A tryptophan, set in a helix with phenylalanine, valine and tyrosine, marked the site on this target, a DUF4176 domain-containing protein from Bacilli. Neighbouring strands offered backbone groups and acidic side chains. Every structure and outcome here was computed, and none came from an assay.

Target: MSNTLYPLGTVVYLQDGTEKVMVVGRGVIYHDEDSDKEVFVDYMGCRYPTGVNPDNTIFFNQENIDRVVFEGLKDAEEERFQQVYEDWLKKVTVPKKEIN

Starting nanobody: EVQLVESGGGVVQPGRSLRLSCAASGFTISKFSMHWVRQAPGKGLEWIGNIGYDGSTNYNPSLKSLVTISRDDSTNTLYLQMNSLRAEDTAIYYCARDRYSVLIDDGPYYILSSWGKGTLVTVSS

Numbering runs sequentially along each chain, and residues belong to the binder unless marked as the target's. Initially, CDR3 ran along target Arg26 to Tyr30 and reached target Trp88, while CDR1 and CDR2 met target His31, Asp36 and Glu38. Each variant was compared with the parent, the best design at that point.

The first variant combined p.Ser56Ile, at a CDR2 position without steady contact, and p.Arg99Leu, removing a CDR3 hydrogen bond to the backbone of target Pro54. Per the model, the pair probably enhanced recognition, and it became the parent. Ile56 remained uninvolved, Leu99 grazed target Tyr30 and His31, and Tyr100 gained contact with target Val28. Nonpolar packing may have outweighed the lost bond, though neither swap was isolated.

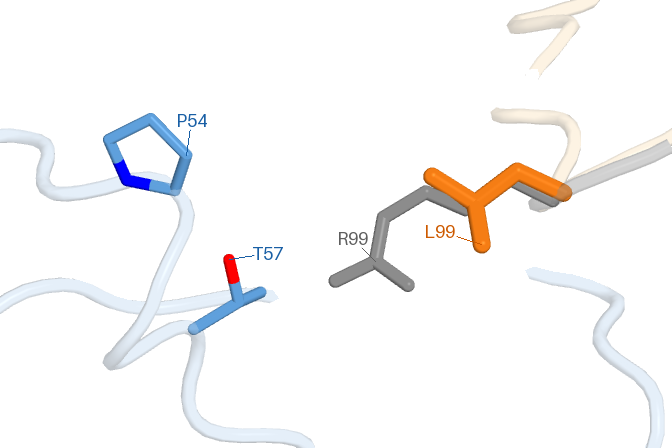
The p.Arg99Leu swap, old side chain gray and new orange, with target Pro54 and Thr57 in blue. In every panel, a dashed line is a polar contact in that particular model; a bond that most other predictions lack is treated as absent in the text.

In CDR3, p.Tyr100Phe altered a ring lying against target Val28, Tyr30, Met44 and Phe59, while p.Ser101Arg replaced a serine paired backbone to backbone with target Ile29. This was likely a major setback for predicted binding. No reliable binding position emerged, perhaps because arginine fitted poorly beside the strand.

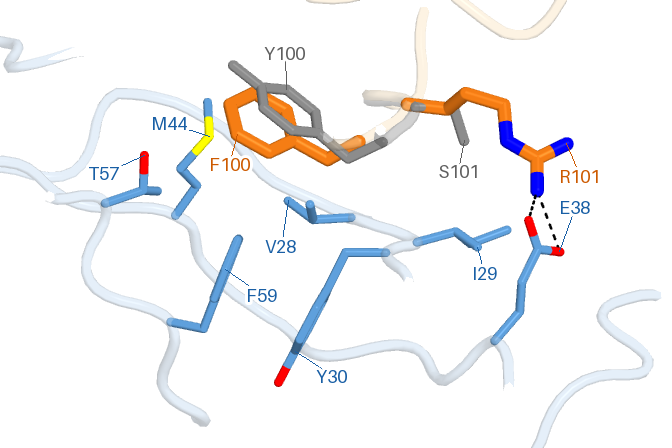
Swaps p.Tyr100Phe and p.Ser101Arg, with target Val28, Ile29, Tyr30 and Met44.

Next came p.Leu103Ile with p.Asp105Arg, both in CDR3. Leu103 had hydrogen-bonded through its backbone to target Arg26 and Gly27 and nestled among target Phe81, Val84, Tyr85 and Trp88; Asp105 had brushed target Phe81 and Val84. Binding dropped sharply, per the model. The nanobody could not be placed with confidence, and either isoleucine's branching near the backbone or the charge reversal could have been responsible.

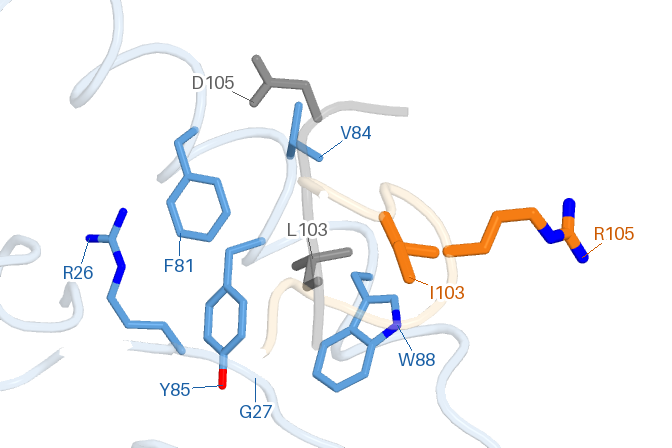
Swaps p.Leu103Ile and p.Asp105Arg, with target Phe81, Val84, Tyr85 and Trp88.

Pairing p.Ile104Val with p.Asp105Arg changed CDR3 residues that only skimmed target Phe81 and Val84. The prediction marked this variant as strongly affinity-lowering. Its placement was uncertain too, casting suspicion on the shared Arg105 without isolating it.

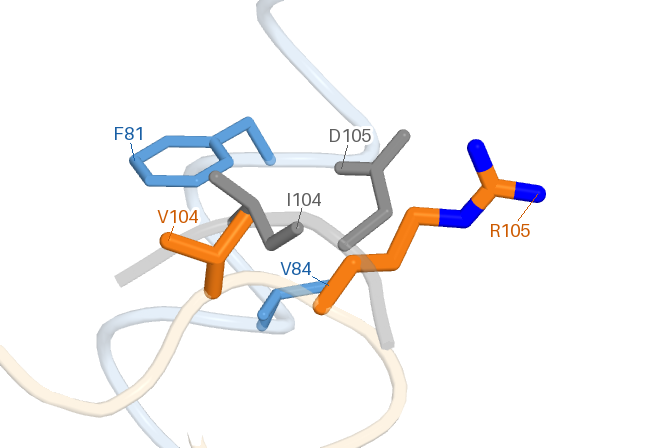
Swaps p.Ile104Val and p.Asp105Arg, overlaid on the parent's pose, with target Phe81 and Val84.

Alone, p.Ser101Lys replaced the serine bonded to the backbone of target Ile29. According to the model, it probably impaired recognition severely. No dependable complex emerged, suggesting that a long, positive side chain here disrupted the strand pairing.

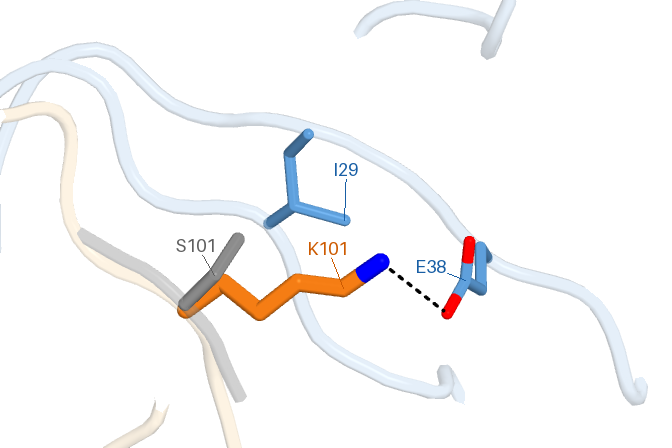
The p.Ser101Lys swap, with target Ile29 and Glu38.

Swaps p.Leu103Thr and p.Asp105Glu changed the leucine seated against the target helix and the aspartate grazing it. They were likely a large step back in predicted binding. The binding mode was unresolved; small, polar threonine may have covered the hydrophobic surface poorly, although glutamate could have contributed.

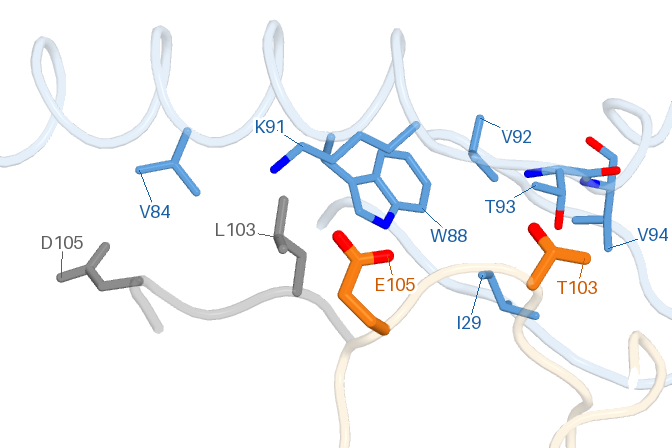
Swaps p.Leu103Thr and p.Asp105Glu, overlaid on the parent's pose, with target Ile29, Val84, Trp88 and Lys91.

Another CDR3 variant joined p.Asp105Pro, at that light contact with target Phe81 and Val84, to p.Tyr109Leu, where tyrosine had no steady partner. Modelled binding rose, and both swaps were carried forward. Pro105 rested against target Phe81, while Val102 left target Gly25 and took over target Val28 from Tyr100. Proline plausibly stiffened the loop and suited the aromatic surface, but its share of the gain was unknown.

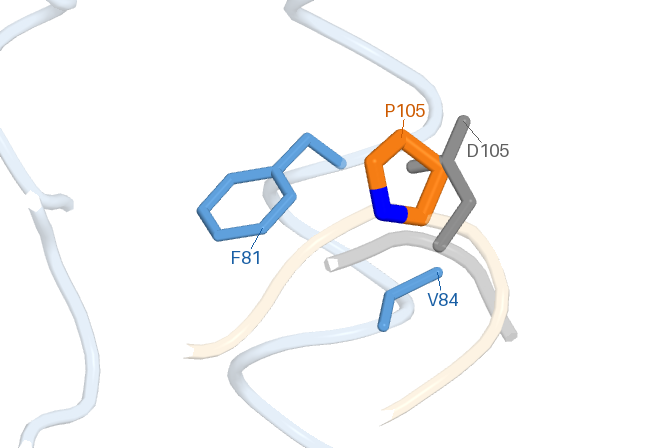
The p.Asp105Pro swap, with target Phe81 and Val84.

In CDR1, p.Phe32Leu replaced a ring touching target His31; in CDR2, p.Tyr53Glu replaced one touching target Glu38 and Val94. The variant was predicted to be affinity-lowering. Leu32 kept its contact, whereas Glu53 lost the tyrosine's packing and brought negative charge near target Glu38, making repulsion a plausible cause.

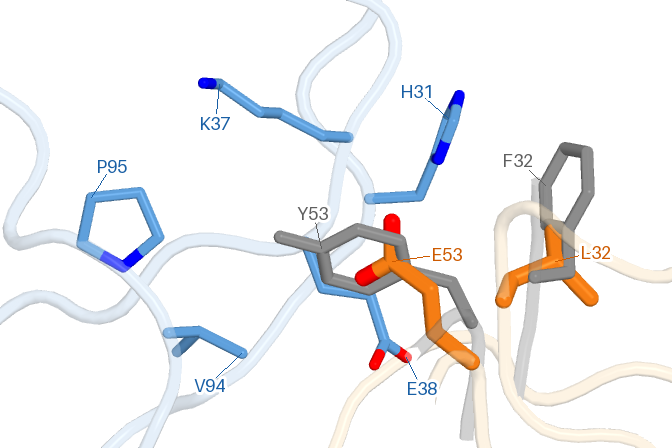
Swaps p.Phe32Leu and p.Tyr53Glu, with target His31, Glu38 and Val94.

The single swap p.Asp98Leu removed a CDR3 carboxylate lying close to target Glu38. Per the model, it probably improved recognition, and this variant became the parent. Leu98 only brushed that glutamate, and Val102 lost packing against target Val28 and Met44, so relief of charge repulsion seemed the likeliest explanation.

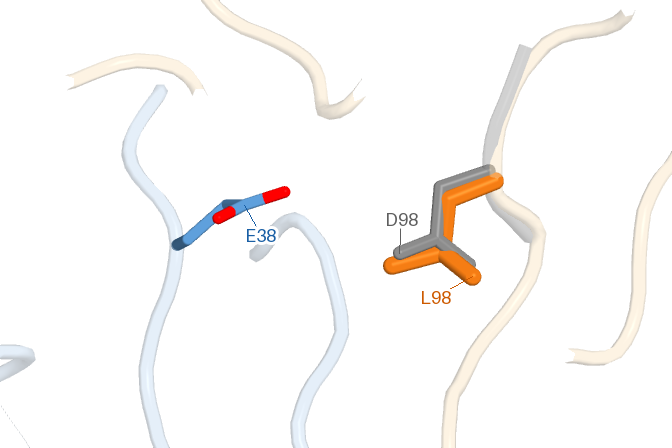
The p.Asp98Leu swap, with target Glu38.

Then p.Thr28Ser, at a CDR1 position lacking steady contact, accompanied p.Tyr100Phe, where tyrosine now leaned on target Met44. For predicted binding this was likely a wash, and the parent stayed. Phe100 met target Tyr30 and Met44, suggesting that the hydroxyl was dispensable and that Arg101 had caused the earlier loss.

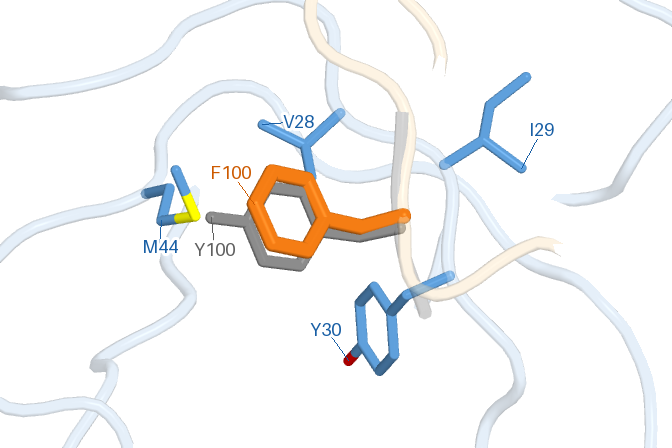
The p.Tyr100Phe swap, with target Val28, Ile29, Tyr30 and Met44.

Swaps p.Phe32Glu and p.Ser101Glu put acids where the parent met target His31 and Ile29, respectively. Binding fell, per the model. Those contacts survived, and new packing joined Glu101 to target Ile29, Tyr100 to target Phe59 and Val102 to target Met44. The contacts did not explain the decline, though added negative charge near an acidic site might have.

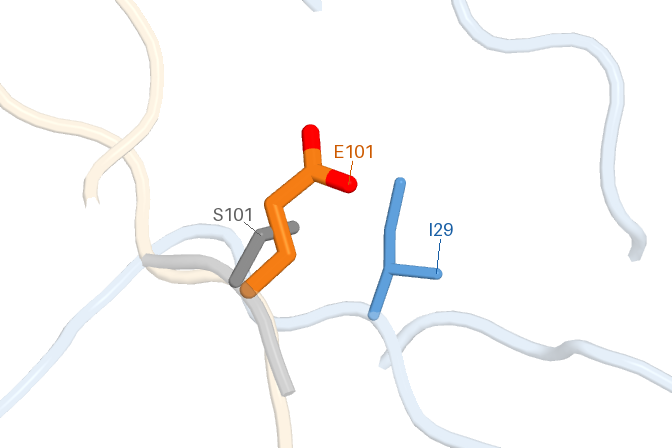
The p.Ser101Glu swap, with target Ile29.

With p.Tyr53Trp and p.Val102Lys, a variant enlarged the ring against target Glu38 and Val94 and replaced a valine lightly touching target Gly25 through Val28 and Met44. It was computed to be strongly affinity-lowering. No trustworthy arrangement emerged; extra bulk, or a charge beside largely nonpolar residues, could have been the obstacle.

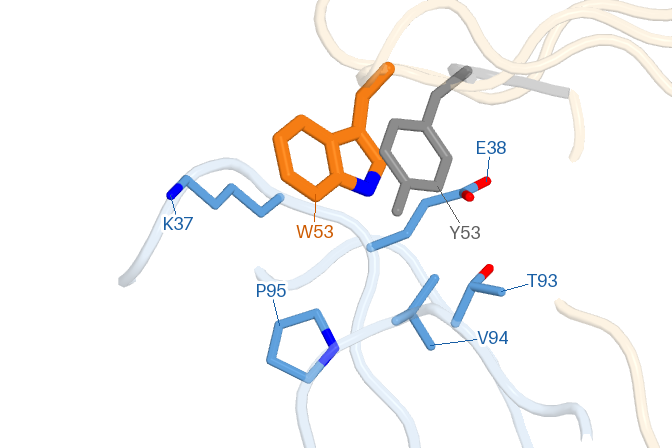
The p.Tyr53Trp swap, with target Lys37, Glu38, Val94 and Pro95.

Swaps p.Ser33Asn and p.Ser101Gly changed serines whose backbones bonded to target Glu38 and Ile29, respectively. In the model, they probably weakened recognition. Asn33 hydrogen-bonded to and lay against target Glu38, and Gly101 kept the backbone pairing. The contacts offered no clear cause, but glycine may have loosened the loop.

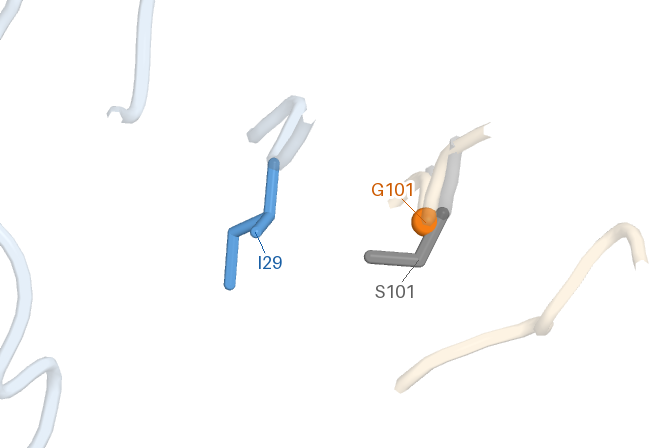
The p.Ser101Gly swap, with target Ile29.

On its own, p.Leu103Lys replaced the leucine lying among target Phe81, Val84, Tyr85 and Trp88. It was likely a severe setback for modelled affinity. Lysine retained the backbone bonds but lost target Val84 and Tyr85, and its charge was presumably costly in these hydrophobic surroundings.

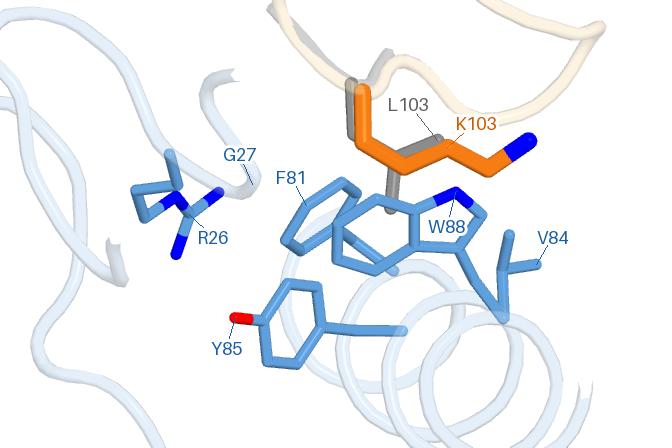
The p.Leu103Lys swap, with target Phe81, Val84, Tyr85 and Trp88.

With p.Tyr100Ile, a branched aliphatic side chain replaced the ring on target Met44. Predicted binding held steady, and the parent was retained. Ile100 contacted target Val28, Met44 and Phe59, and Val102 regained target Val28. Hydrophobic bulk apparently sufficed without a ring.

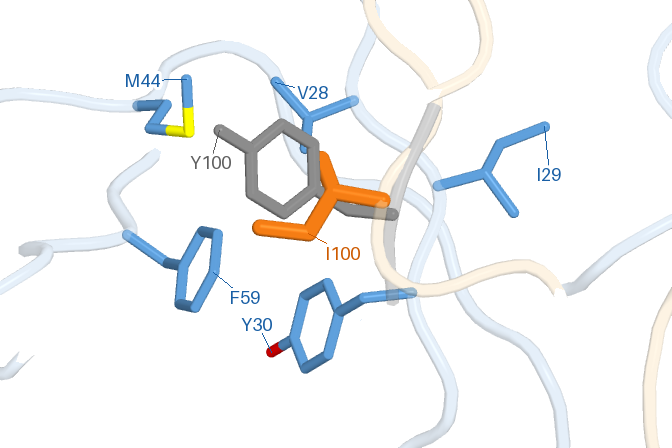
The p.Tyr100Ile swap, with target Val28, Tyr30, Met44 and Phe59.

The p.Leu103Met swap exchanged the leucine bridging target Arg26, Gly27 and the helix for an unbranched side chain. The model classed it as affinity-preserving, and the parent stayed. Met103 kept the bond to target Arg26 and packing with target Gly27, Phe81, Tyr85 and Trp88, but lost target Val84 and the bond to target Gly27. A flexible nonpolar chain seemed an adequate substitute.

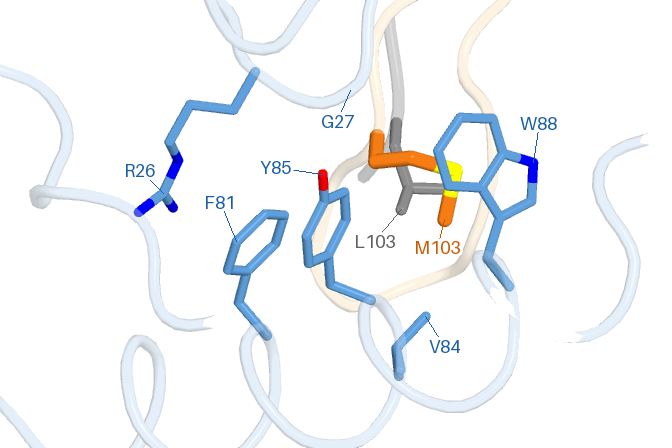
The p.Leu103Met swap, with target Arg26, Gly27, Phe81 and Trp88.

The best design carried p.Ser56Ile, p.Asp98Leu, p.Arg99Leu, p.Asp105Pro and p.Tyr109Leu. Its predicted binding was far better than the starting nanobody's, with moderate confidence in the interface.

Final nanobody: EVQLVESGGGVVQPGRSLRLSCAASGFTISKFSMHWVRQAPGKGLEWIGNIGYDGITNYNPSLKSLVTISRDDSTNTLYLQMNSLRAEDTAIYYCARLLYSVLIPDGPLYILSSWGKGTLVTVSS

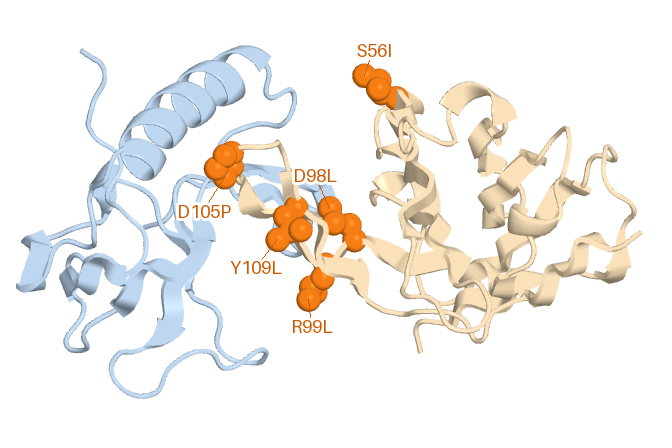
The final complex, target pale blue and binder pale orange, with side chains that differ from the start as orange spheres.

The predictions favored a CDR3 that paired its backbone with the target at positions 101 and 103 and set leucine or methionine at 103 against target Phe81, Tyr85 and Trp88. They preferred serine at 101, accepted tyrosine, phenylalanine or isoleucine at 100, and favored leucine over aspartate at 98. Leu99 and Pro105 belonged to improved designs, though neither was tested alone. Elsewhere, the best design kept Lys31's salt bridge to target Asp36, Phe32 against target His31, and Ser33 and Tyr53 at target Glu38. The predictions argued against lysine at 101 or 103 and acids near target Glu38. On the weaker evidence of paired swaps, they also disfavored arginine at 101 or 105, isoleucine or threonine at 103, and Trp53 combined with Lys102.